Reshaping a nanobody against a TraR/DksA family transcriptional regulator

The target, a TraR/DksA family transcriptional regulator: MTADTLQAYKQRLEAQLGEIRRAVSEHDQGLRDSHSTTVDFTGPDRASELEGLEVENRVLDSEENLIAKIEHALGRIDSGAYGLCEGCGEPIPEARLDAKPSVSLCVDCQSEKEAAEG

The starting nanobody: QVQLVETGGGLVQAGGSLRLSCAASGRTGGIYLMAWFRQAPGTEREFVALIYKRGKTQYADSVKGRFVISRDNDKNMAYLQMNSLKSEDTAIYYCGARTFGLGGGYPEGDEGYYWGQGTQVTVSS

The site centres on a target loop, E86 through G89, together with L105 and the helical residues D108, E112 and K113. The binder lays Y32, Y52 and F100 around target G87, where the missing side chain leaves backbone open to aromatic rings. Numbering runs sequentially along each chain and follows no antibody scheme. Every verdict on binding comes from assessing a predicted interface, so structures and outcomes alike are computed rather than measured.

1. The first trial combines Y52V and K56E in CDR2 with G105Y in CDR3. Y52 covers target G87, C88 and G89, K56 hydrogen-bonds to the G89 backbone, and G105 grazes S79 and A81. In prediction, this set falls far below the current lead, the starting design. No reliable pose emerges, though losing a ring and reversing a charge beside an acidic loop are both plausible costs.

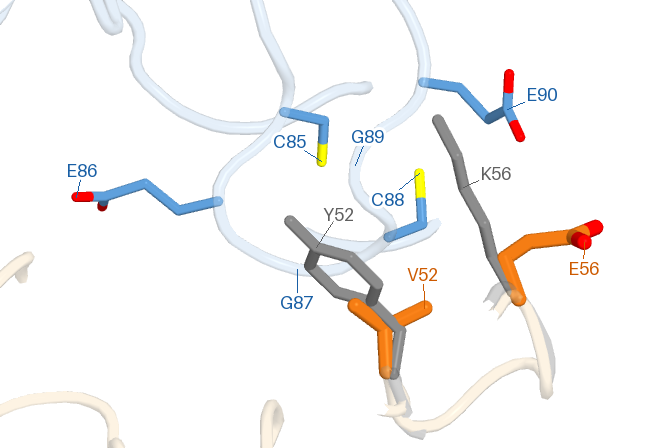
Y52V and K56E, overlaid on the earlier pose beside target C85 through E90, with old side chains gray, new ones orange and target residues blue. Throughout, dashed lines are the polar contacts of just the one model drawn; the text follows the consensus of the predictions, so the two can differ.

2. Y52A comes with G105Y, replacing the ring over target G87 to G89 and the glycine near S79 and A81. What this does to predicted binding, relative to the current lead, is reduce it sharply. The new contacts are uncertain. K56 is intact here, so a large loss does not require its charge reversal.

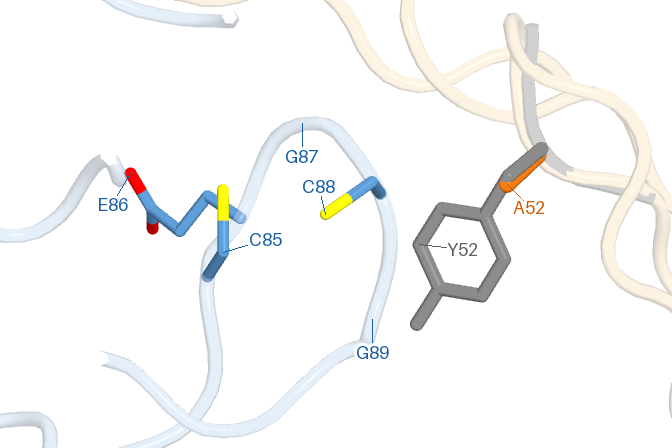
Y52A, overlaid on the earlier pose beside target C85 through G89.

3. K53H changes a CDR2 lysine that only brushes target G87 and E112. The thing to know about this swap is that it weakens the modelled interaction. The variant cannot be placed with confidence, and such light contacts explain little, though the lysine's charge may complement the acidic surface from a distance.

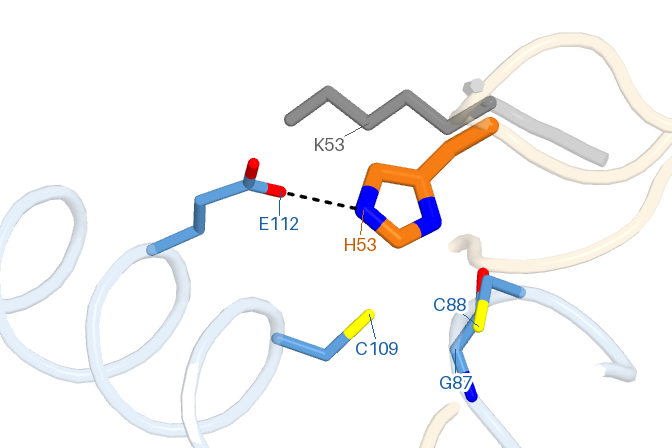
K53H with target G87, C88, C109 and E112.

4. F100E puts a carboxylate in CDR3 where a phenyl ring rests against target G87, L105 and K113. The binder bearing it is predicted to stick less well than the current lead. Its pose is unresolved, but glutamate is probably a poor cover for a leucine and the aliphatic stem of a lysine.

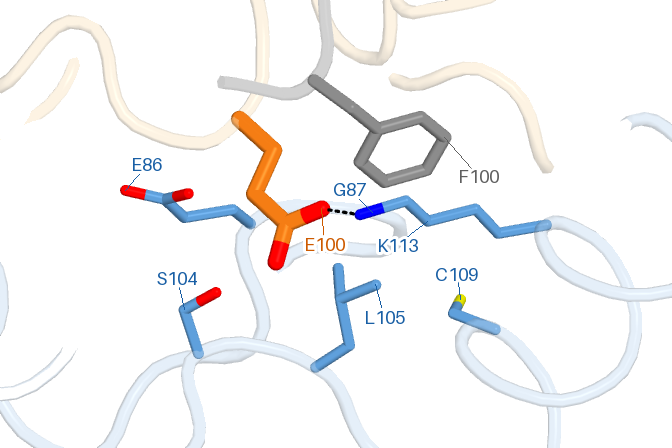
F100E with target G87, L105, C109 and K113.

5. K56A, G103I and G105N arrive together. K56 bonds to the backbone of target G89, while in CDR3, G103 skims H72 and E86, and G105 skims S79 and A81. The computed result puts this set behind the current lead. With no dependable pose, I cannot separate the missing hydrogen-bond donor from the bulk added at the glycines.

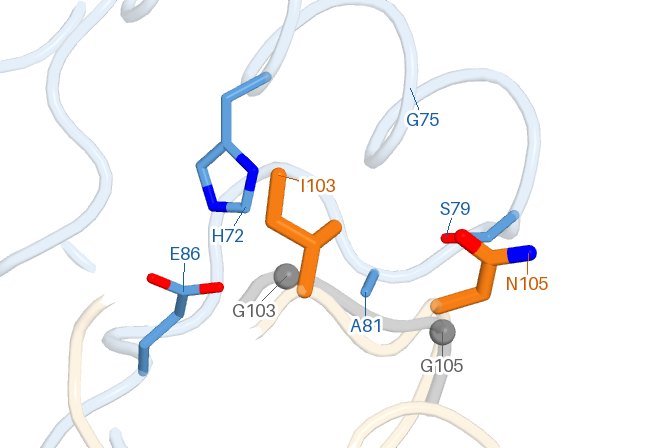
G103I and G105N, overlaid on the earlier pose near target H72, S79, A81 and E86.

6. Next come R54S, G104K and Y106W. In CDR2, R54 lies against target C88, hydrogen-bonds to the D108 backbone and forms salt bridges with D108 and E112. In CDR3, G104 grazes target H72 and R76, and Y106 leans on A81. The effect on predicted binding is a steep drop from the current lead. The pose is uncertain, but serine cannot make those salt bridges, which may account for part of it.

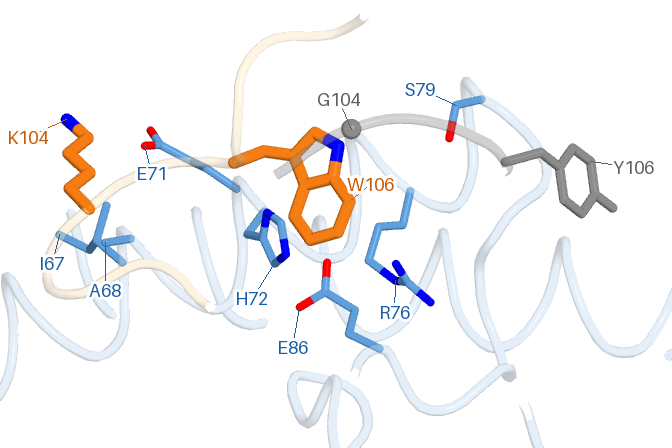
G104K and Y106W, overlaid on the earlier pose near target E71, H72, R76 and E86.

7. G29F in CDR1 joins F100V and G105N. G29 just reaches target A116, F100 sits on G87, L105 and K113, and G105 lies near S79 and A81. The point about this combination is that it weakens the predicted interaction. No trustworthy geometry results. Valine may be too short to replace the ring, although either glycine swap could contribute.

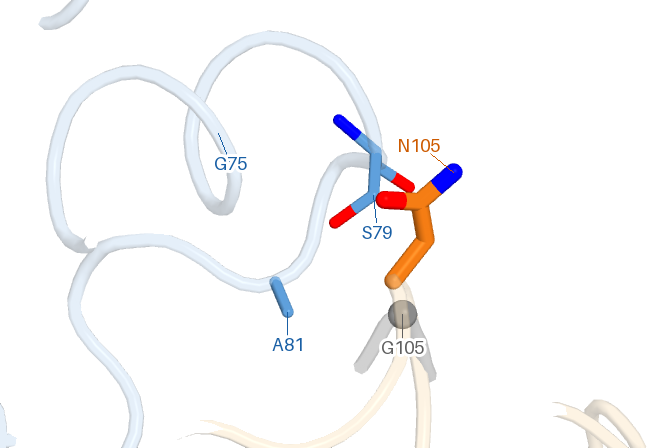
G105N, overlaid on the earlier pose near target G75, S79 and A81.

8. Y52N, F100Y and Y106K change the rings resting, respectively, on target G87 to G89, on G87, L105 and K113, and on A81. This binder is expected to hold on far worse than the current lead. Its placement is unclear. The earlier variants without a ring at 52 also fall steeply, so I would not blame the conservative F100Y on this evidence.

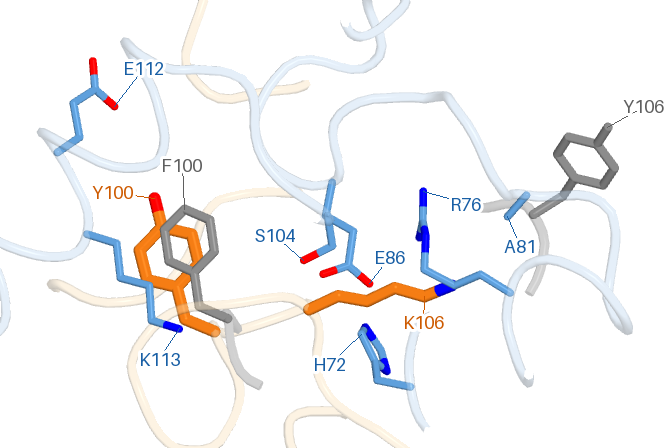
F100Y and Y106K, overlaid on the earlier pose near target R76, A81, E86 and K113.

9. G103D alone replaces the glycine in glancing contact with target H72 and E86. In the prediction, it underperforms the current lead. There is no firm pose to inspect, but aspartate could repel E86. A need for glycine's small size or backbone freedom would also fit the earlier variant containing G103I.

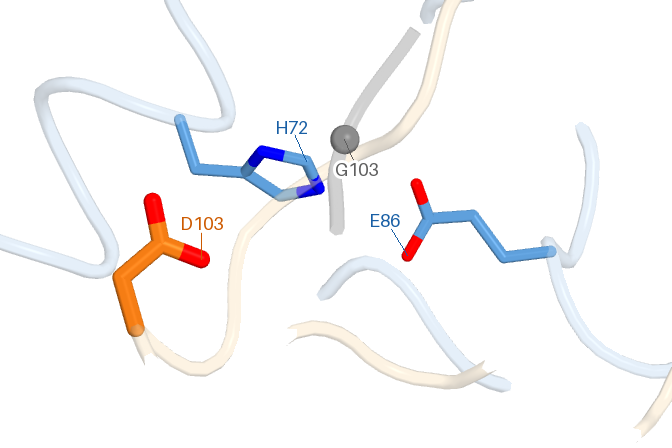
G103D, overlaid on the earlier pose beside target H72 and E86.

10. Y32S and Y52N exchange tyrosines for small polar residues. Y32, in CDR1, presses on target E86 and G87, and Y52 continues along G87 to G89. What the pair does to computed binding is cut it far below that of the current lead. No convincing pose remains, plausibly because the target loop loses much of its aromatic cover, though Y32's share is unknown.

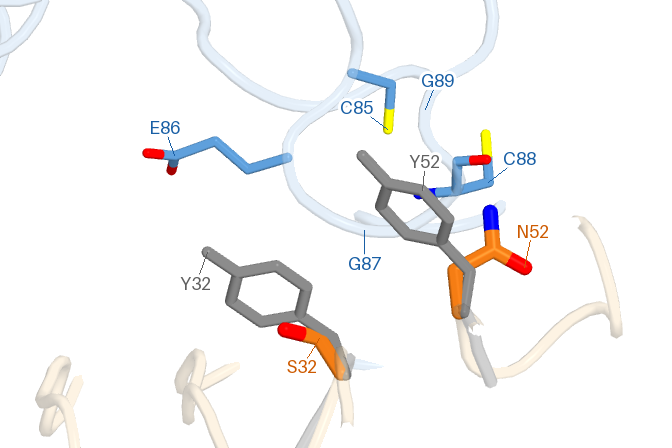
Y32S and Y52N, overlaid on the earlier pose beside target C85 through G89.

11. G105D adds an acidic side chain where glycine lightly meets target S79 and A81. The thing to note is that it weakens the predicted interaction, so the starting design remains the current lead. Contacts cannot be assigned reliably. Tyrosine and asparagine here also appear only in poorer variants, suggesting that CDR3 needs glycine's flexibility or compactness at this point.

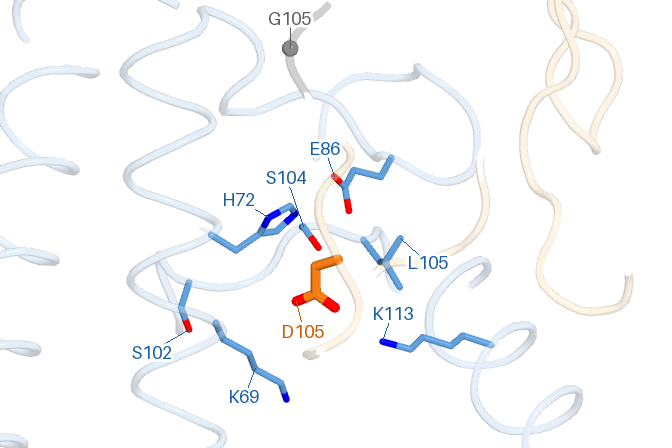
G105D, overlaid on the earlier pose with target H72, E86, S104 and L105.

12. F100W, G104N and Y106D all fall in CDR3. F100 contacts target G87, L105 and K113, G104 brushes H72 and R76, and Y106 rests on A81. The binder bearing these swaps is predicted to stick better than the current lead, and takes its place. W100 keeps the old ring's partners and adds target C109, while N104 only grazes H72 and E86. D106 has no persistent contact, and binder Y32 loses its packing on target E86. The broader indole is an attractive explanation, but no variant isolates it.

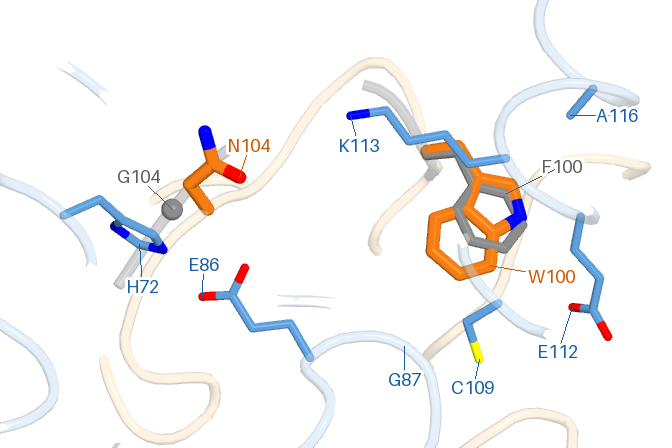
F100W and G104N near target H72, E86, G87, C109 and K113, with the old binder overlaid on the new pose.

13. Y52F removes only the hydroxyl from the ring lying across target G87, C88 and G89. By prediction, it outperforms the current lead and is carried forward. F52 keeps the same packing partners. Elsewhere, binder K56 gains a salt bridge to target E90, and binder N104 gains hydrogen bonds to target E86 and S104. I infer that the ring is what matters, and that shedding the hydroxyl lets the binder's loops settle more favorably.

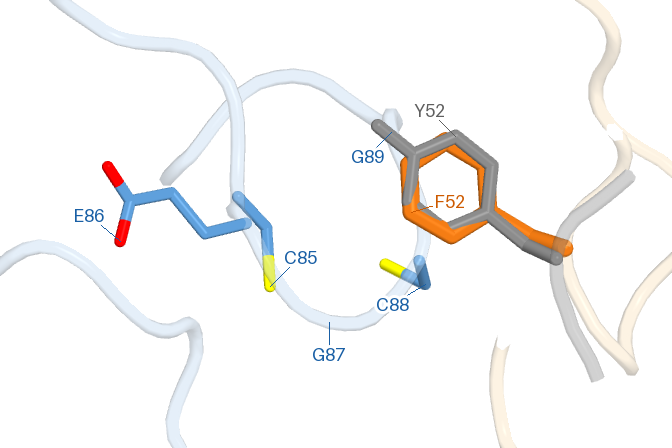
Y52F with target C85 through G89.

14. R54K is paired with T99S in CDR3. In the current lead, R54 touches target C88 and forms a salt bridge with E112, while T99 makes no lasting target contact. What the pair does to predicted binding is improve it, and both swaps are kept. K54 retains the arginine's contacts and S99 likewise has no steady partner, so the contacts do not explain the gain.

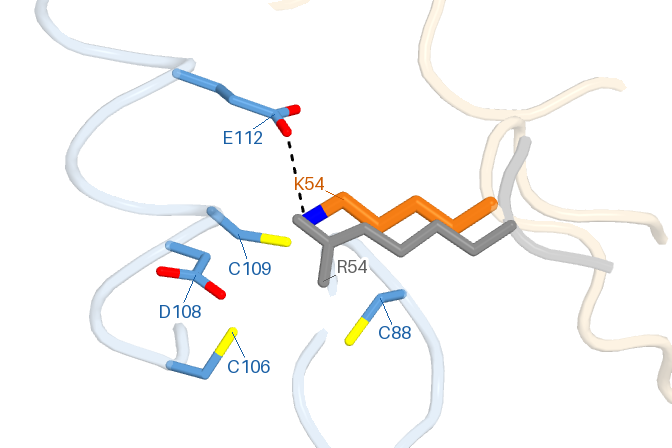
R54K with target C88, D108, C109 and E112.

15. K54H and W100R replace the lysine engaging target C88 and E112, and the indole that now spans G87, L105, C109, E112, K113 and A116. The thing to know about this pair is that it greatly weakens the modelled interaction, so the current lead stands. No secure pose is found. A mostly neutral histidine probably forfeits the salt bridge, and arginine brings charge near target K113 in place of a broad ring; either could matter.

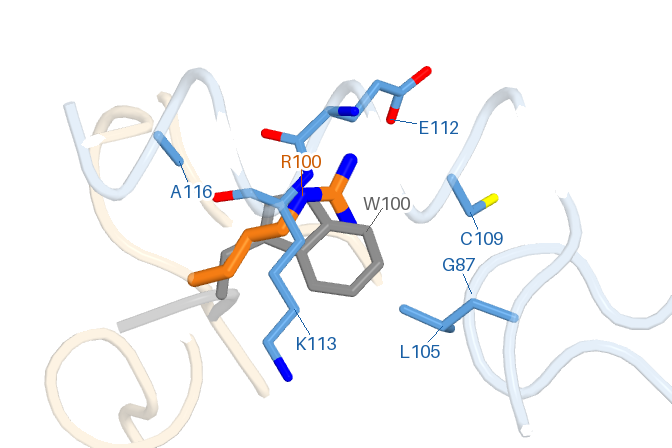
W100R, overlaid on the earlier pose among target G87, L105, C109, E112, K113 and A116.

The best design overall comes from trial 14 and carries Y52F, R54K, T99S, F100W, G104N and Y106D. It is predicted to bind far better than the start, with moderate confidence in the modelled interface.

Its sequence: QVQLVETGGGLVQAGGSLRLSCAASGRTGGIYLMAWFRQAPGTEREFVALIFKKGKTQYADSVKGRFVISRDNDKNMAYLQMNSLKSEDTAIYYCGARSWGLGNGDPEGDEGYYWGQGTQVTVSS

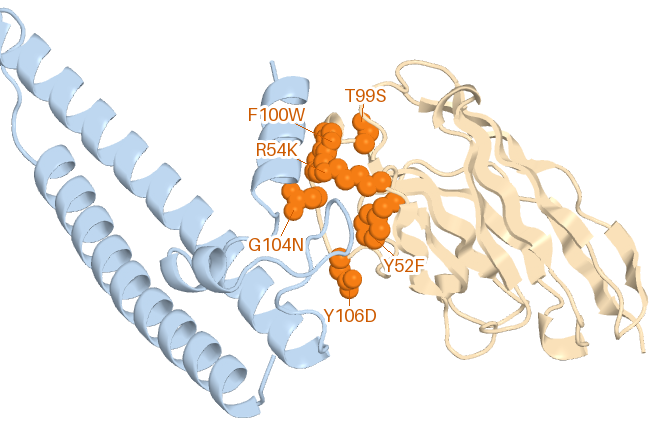
The final complex, with the target pale blue, the binder pale orange and side chains that differ from the start as orange spheres.

For this target, the predictions favor aromatic cover around G87, flanked by positive charge. Binder Y32 rests on G87, F52 spans G87 to G89, and W100 reaches from G87 and L105 onto the helix. Phenylalanine beats tyrosine at 52 directly, whereas tryptophan at 100 is supported only in combination. Alongside them, binder K54 pairs with target E112, and K56 engages E90 and the G89 backbone.

In CDR3, the favored design has a neutral polar side chain between glycines. Binder N104 hydrogen-bonds to target E86, S104 and K113, while the G105 backbone bonds to E86 and binder P107 lies against it. The predictions argue against acidic residues at binder 100, 103 or 105, and against histidine at 53. Less directly, since those swaps come in groups, they also discourage dropping the rings at 32 and 52, losing the positive charges at 54 and 56, or adding other side chains at 103 and 105.